# Changes to a nanobody designed against RelE

The target was the bacterial addiction module toxin RelE.

Target sequence: MEVVYYFDNDLNLCPVKKYLELKDLNPDRKLRILAELDQKIEYVRQNDGRPMPPISEPLHNYSFFEIKTRKDRNIVIRVLYFRYKSQIVLLNAFEKPDNYNTTKEKKIIEKYYNLTNQYYNQFKLSPKNYEKYQ

Starting nanobody (numbered sequentially, not by an antibody scheme): EVQLVESGGGLVQPGRSLTLSCAASGFTFRRSLMGWYRQAPGKQRELVAAIYGILTYNADSVKGRFTISRDNAKNSIYLQMNSLRPEDTALYYCALILLDPDGSEYDDLYYWGQGTQVTVSS

A model of the two together, with the target as the first chain:
Amino acid sequence: MEVVYYFDNDLNLCPVKKYLELKDLNPDRKLRILAELDQKIEYVRQNDGRPMPPISEPLHNYSFFEIKTRKDRNIVIRVLYFRYKSQIVLLNAFEKPDNYNTTKEKKIIEKYYNLTNQYYNQFKLSPKNYEKYQ
Amino acid sequence: EVQLVESGGGLVQPGRSLTLSCAASGFTFRRSLMGWYRQAPGKQRELVAAIYGILTYNADSVKGRFTISRDNAKNSIYLQMNSLRPEDTALYYCALILLDPDGSEYDDLYYWGQGTQVTVSS
């Protein structure tokens, strides 16, 4: 089973690949986060792309799943993916704090999930739009 | 069973080079986070360098002098140590670093080799 990055033709980039540049982190922290994420993606790949709680979770209102990895004490990185034929397609990545209470914060998080759903639909319409993950 | 066997330590003069080797077995080597740690007398064990796939990290104290590498065919990692200084004198350990798979803030777990002594003196 192959792992790929969704490629967004409008932005001319892969959203997950771009996010994982993690330019705001020191190299040691970045290495650990990328290693942990790659290991979680491999577990999902070995499970035929099916969700593996707690490593990956289904999302109630969406047709994609999320992998979680901790960025720091209060922030968890979300990598959103789905299975398409024999591929695991990495759609989007963003940060989500453990605790978010304001209406503004909730709307920002909802925006990321809605954007991911948009990427999901666009990939299904044009499934050649990807780059190899590794 | 995880096994890590270090080799290549020794007594060398300042400014010289050594290559440490760590032969690994008992786990999936290709997708492992591994590193070199060192412990000088009276000090805590410290991370020197780490490797995952092509990604590497070097501690500031050894940056530009030490290079970590891996050979998947030999299930081995290496530490090339150039321009050695007396302060590099330590027992050097190969480590397999086990990250928490559920994303919680657990302490990492480690498997350690027995260590190989590096002594830098005139």

All structures and binding changes were computed from a prediction of each variant's interface, not measured.

## Y52W + L99D

Next to the starting sequence, the Y52W + L99D variant was predicted to bind worse and was dropped. In CDR2, Y52 had rested against target A35, D38 and Q39 and hydrogen-bonded to D38. In CDR3, L99 had lain against target R32, A35 and E36. The variant could not be placed reliably, so its contacts offered no explanation, although a larger ring or a new acid near target E36 may have suited this helix poorly.

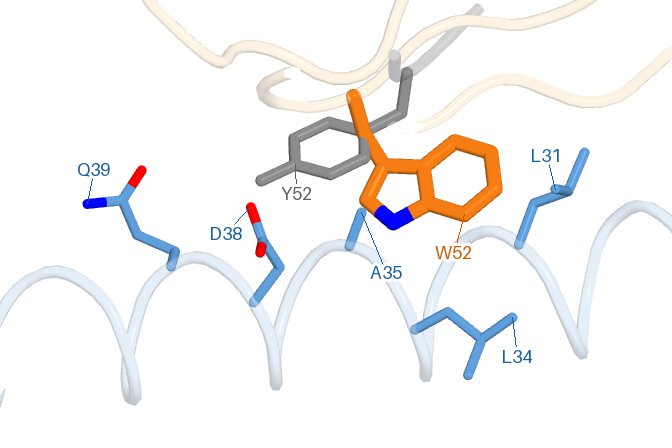
Y52W near target A35, D38 and Q39, with the old side chain in gray, the new one in orange and target residues in blue. These views use one predicted model apiece and draw its polar contacts as dashes; a bond that most other predictions lack is treated as absent in the text.

## S32L + D100H

The predicted effect of S32L + D100H on binding was neutral, and the parent sequence stayed. S32 in CDR1 had only grazed target Q39, and leucine found no lasting partner. CDR3 position 100 brushed target E36 with either side chain. Binder R31 lost its contacts with target Q39 and E42, and binder R30 neared the like-charged target R45, at no evident net cost.

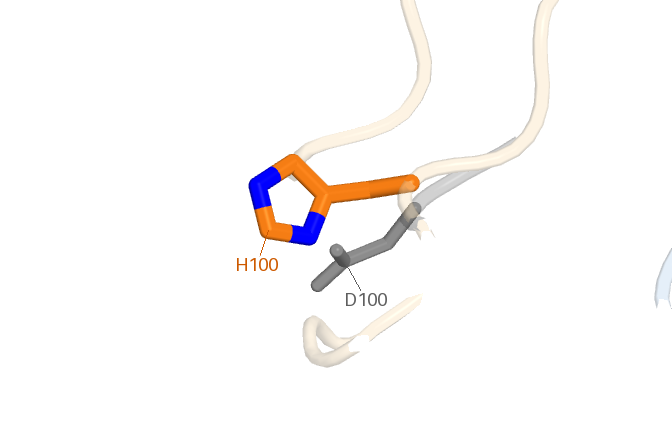
D100H, with no target residue close enough to be drawn.

## G103V

There was reason to expect that G103V would make binding much stronger, and the variant became the parent sequence. The CDR3 glycine had offered only a backbone hydrogen bond to target R70. Valine kept that bond and settled against target strand residues K68, T69 and V76, probably covering surface that glycine had left bare. Binder L33 and framework Y37 also gained contacts with target R32, as did binder L99 with target K40.

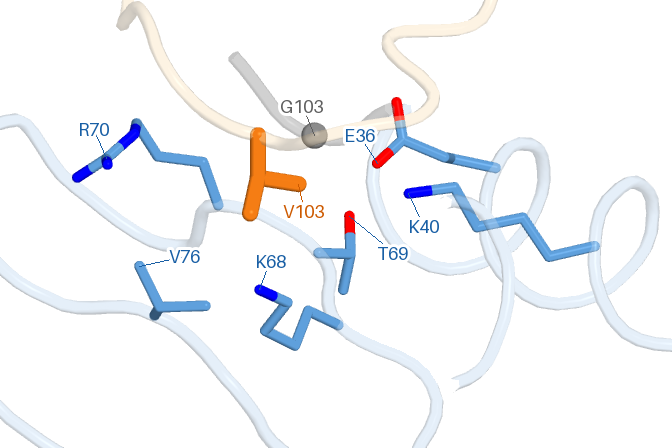
G103V with target K40, K68, T69, R70 and V76.

## D108P

Against RelE, D108P was computed to be unfavorable and was not kept. D108 in CDR3 had formed a salt bridge with target R32. Proline still touched that arginine but could not pair with its charge, and the hydrogen bond from binder Y37 disappeared too. A new contact between binder Y106 and target R29 apparently did not compensate.

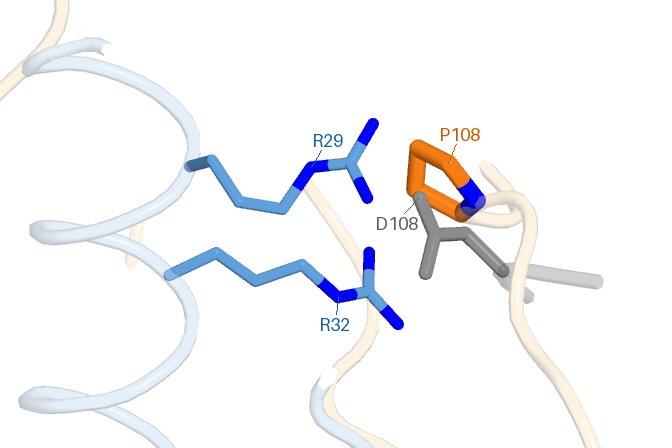
D108P beside target R29 and R32.

## I97L + Y110D

Compared with the parent sequence, I97L + Y110D was predicted to bind far worse and was discarded. Both changes lay in CDR3. Position 97 remained marginal to target R32, while position 110 traded a hydrogen bond to that arginine for a salt bridge. Meanwhile, binder L99 lost target K40, and binder D100 lost its backbone hydrogen bonds to target E36 and K40. The loop may have shifted, although this step could not show which change was responsible.

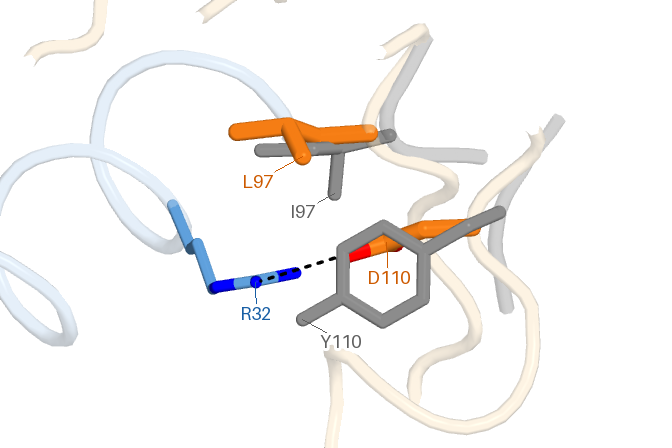
I97L + Y110D near target R32, with the old binder laid onto the new pose.

## G53K + E105S

The modelled effect of G53K + E105S was favorable, and both changes joined G103V in the parent sequence. In CDR2, G53 had lacked a stable partner, whereas lysine formed a salt bridge with target D38, replacing the one from binder R31. In CDR3, E105 had hardly reached target R70, whereas S105 made a backbone hydrogen bond to it. Binder P101 also gained a backbone bond to target K40. Either change, or both, could have supplied the improvement.

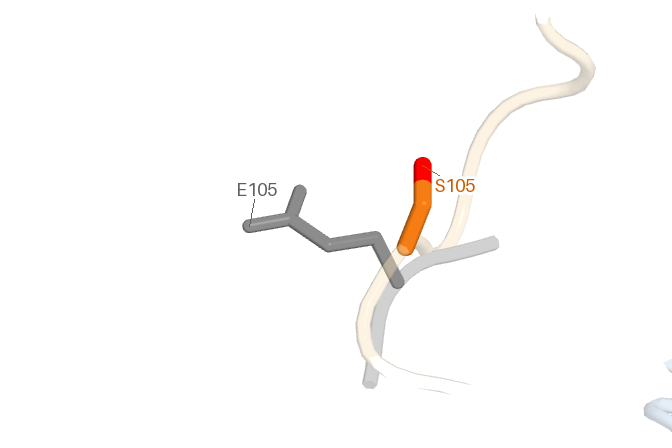
E105S, with no target residue within drawing range.

## L55W + P101E

L55W + P101E was expected to make binding much weaker and was set aside. CDR2 position 55 left target L31 for L34 and Q134. In CDR3, E101 replaced proline's backbone bond to target K40 with a salt bridge, but also sat against the like-charged target E36. Binder Y37 lost its bond to target R32. Repulsion, a looser loop or the bulk of tryptophan could each have contributed.

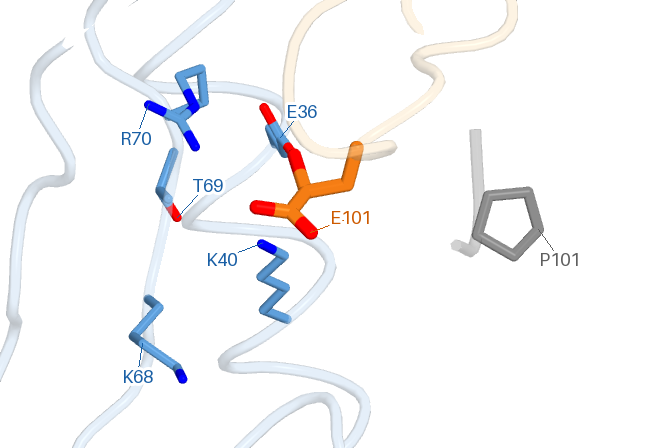
P101E with target E36, K40 and K68, the old binder superposed on the new pose.

## T56S + P101Q

For binding to RelE, T56S + P101Q was predicted to be unfavorable, so the parent sequence stood. CDR2 position 56 only skimmed target L31 in either form. Q101 reached target I55 but gave up the backbone bond to target K40, and binder S105 lost its bond to target R70. Proline may have helped to hold the loop in shape, though its replacement was not tested alone.

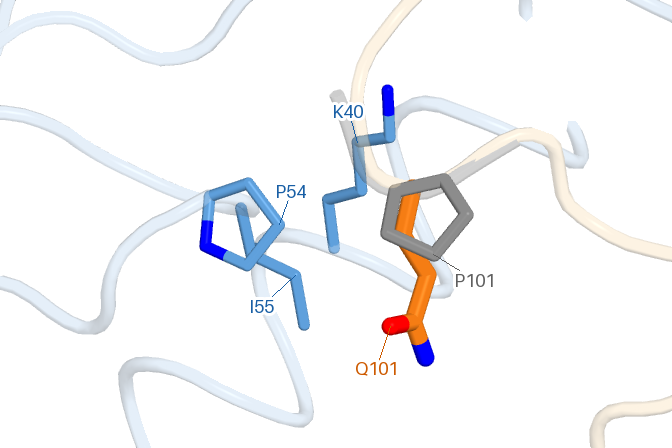
P101Q near target K40, P54 and I55.

## V103G

Next to the parent sequence, the V103G reversion bound worse in the prediction, so valine stayed. Glycine made a backbone bond to target R70 but lost valine's packing against target K68, T69, R70 and V76. Binder L99, D100 and S105 also lost contacts, suggesting that valine steadied the surrounding loop.

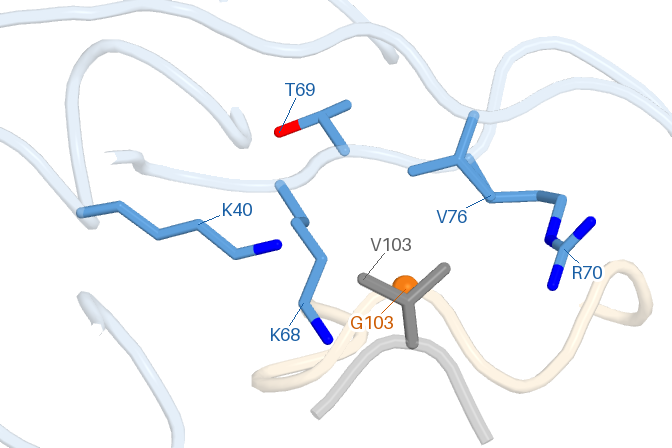
V103G with target K68, T69, R70 and V76.

## I97P + D108S

The computed effect of I97P + D108S was unfavorable, and neither change was retained. Binder I97 had scarcely met target R32, while binder D108 had formed salt bridges with target R29 and R32. Neither replacement held a steady contact. The result fitted a need for the acid at 108, although proline at 97 might also have distorted CDR3, where P101 lost its bond to target K40.

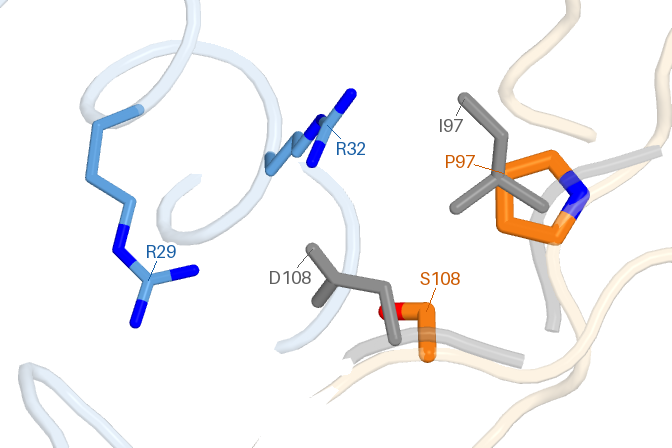
I97P + D108S beside target R29 and R32.

## I51Q

I51Q was expected to make binding neither stronger nor weaker and was not adopted. Both side chains at this CDR2 position made only glancing contact with target L31, which probably explained the tolerance for a polar residue.

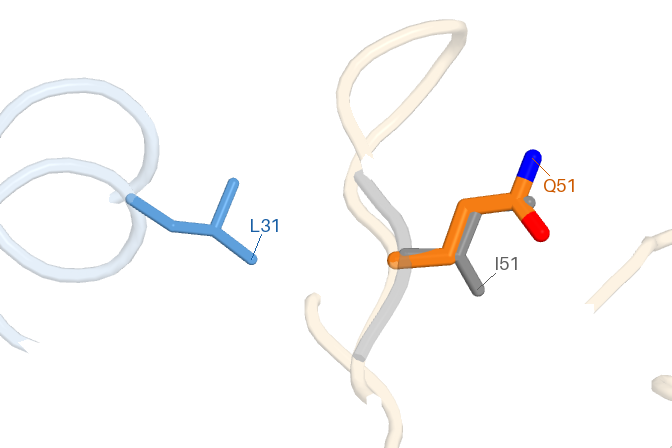
I51Q near target L31.

## A50G + S105E

Against the target, A50G + S105E was modelled as unfavorable and was dropped. CDR2 position 50 stayed at the fringe of target L31, while restoring glutamate at 105 removed the backbone bond to target R70. Despite its opposite charge, glutamate formed no salt bridge there. This was consistent with a role for serine, but the glycine could also have been costly.

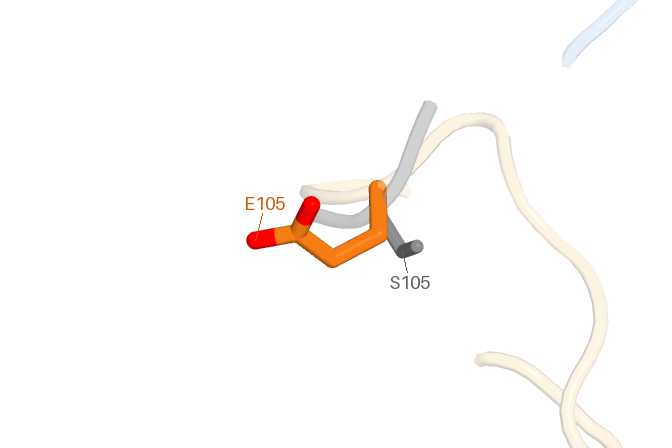
S105E, with no target residue near enough to appear.

## Y106R

The Y106R variant was predicted to bind about as well as the parent sequence, which was retained. In CDR3, Y106 had leaned on target R70 and R73. Arginine kept contact with target R73, hydrogen-bonded to its backbone and to target N74, and formed a salt bridge with target D98. It also brought a positive charge close to target R70, which may have cancelled those gains.

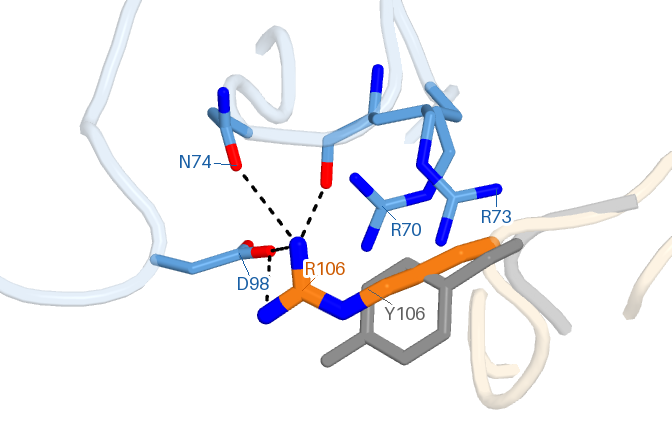
Y106R among target R70, R73, N74 and D98.

## V103T + S105A

The predicted effect of V103T + S105A was unfavorable, and the pair was discarded. Threonine, shaped like valine but more polar, still met target K68 and T69 and made a backbone bond to target R70, but no longer packed against R70 or V76. Alanine at 105 lost serine's backbone bond to target R70. The two losses could not be weighed separately.

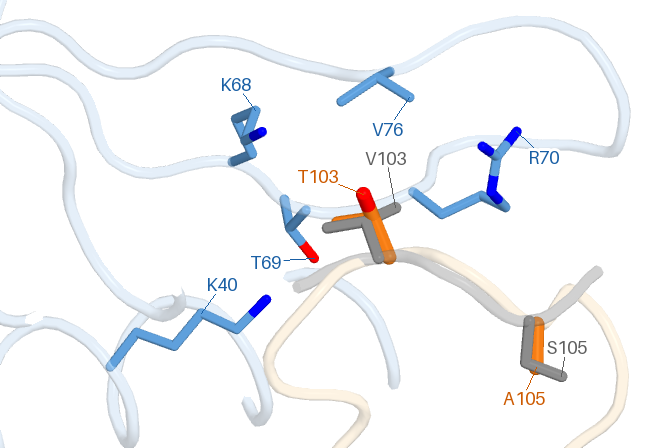
V103T + S105A with target K68, T69, R70 and V76.

## P101L + V103P

There was reason to expect much weaker binding from P101L + V103P, and it was not carried forward. Binder L101 lay against target K40, Y43 and I55 but lacked the backbone bond to K40. Binder P103 made a backbone bond to target R70 yet packed only against target K68. Binder Y37, L99 and D102 lost contacts while others appeared, so moving the proline may have reshaped CDR3.

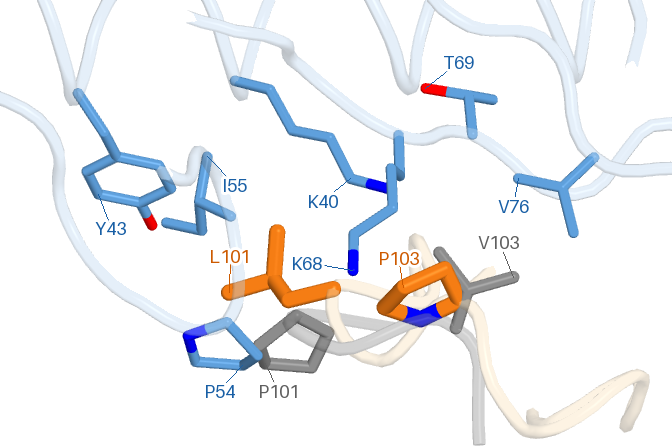
P101L + V103P with target K40, Y43, I55, K68 and V76.

## V103N

Against RelE, V103N was computed to be strongly unfavorable, and valine remained. Asparagine hydrogen-bonded to target K40 and made a backbone bond to target R70, but of valine's packing partners it kept only target K68. Binder D100, P101 and S105 lost backbone bonds to target E36, K40 and R70, respectively. A polar amide seemed to suit this site poorly, even with a bonding partner.

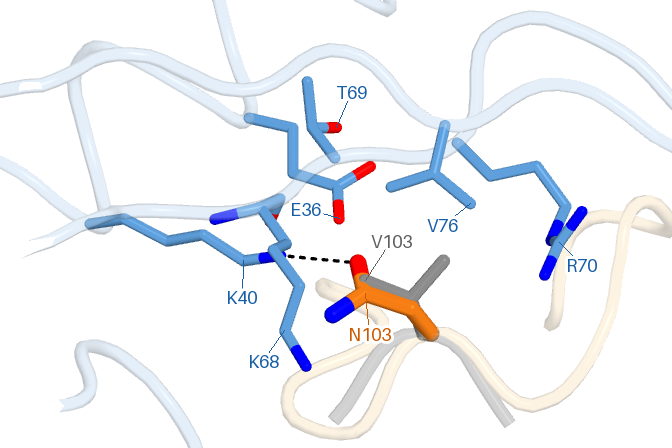
V103N with target E36, K40, K68, R70 and V76.

## Final design: G53K + G103V + E105S

The best design carried G53K + G103V + E105S. It was predicted to bind far better than the starting nanobody, with a confidently modelled interface.

Final sequence: EVQLVESGGGLVQPGRSLTLSCAASGFTFRRSLMGWYRQAPGKQRELVAAIYKILTYNADSVKGRFTISRDNAKNSIYLQMNSLRPEDTALYYCALILLDPDVSSYDDLYYWGQGTQVTVSS

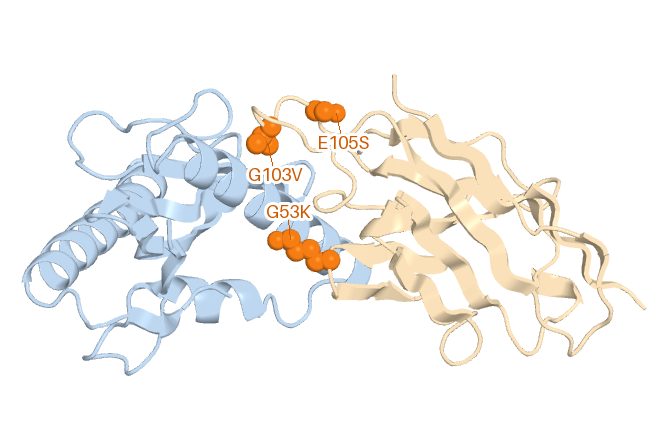
The whole final complex, with the target in pale blue, the binder in pale orange and side chains that differ from the start as orange spheres.

## What the predictions favored against RelE

The clearest preference was for a compact nonpolar side chain at binder position 103, where valine covered target K68, T69, R70 and V76. The predictions also favored an acid at binder position 108, facing target R29 and R32. Single changes supported both.

Paired changes pointed less firmly to lysine at 53 opposite target D38, and to proline at 101 and serine at 105, which made backbone bonds to target K40 and R70. The best design also kept the aromatic and aliphatic binder residues Y52, L55, L99 and Y110 along the target helix spanning L31 to K40. Each was replaced only within an unfavorable pair. Binder R31, L33, Y37 and Y57 made further contacts but were never varied.

Binder positions 32, 51, 100 and 106 tolerated the changes tried, without benefit. The predictions argued against glycine or asparagine at 103, against removing the charge at 108, and against new salt bridges or packing gained at the expense of the backbone hydrogen bonds between CDR3 and the target.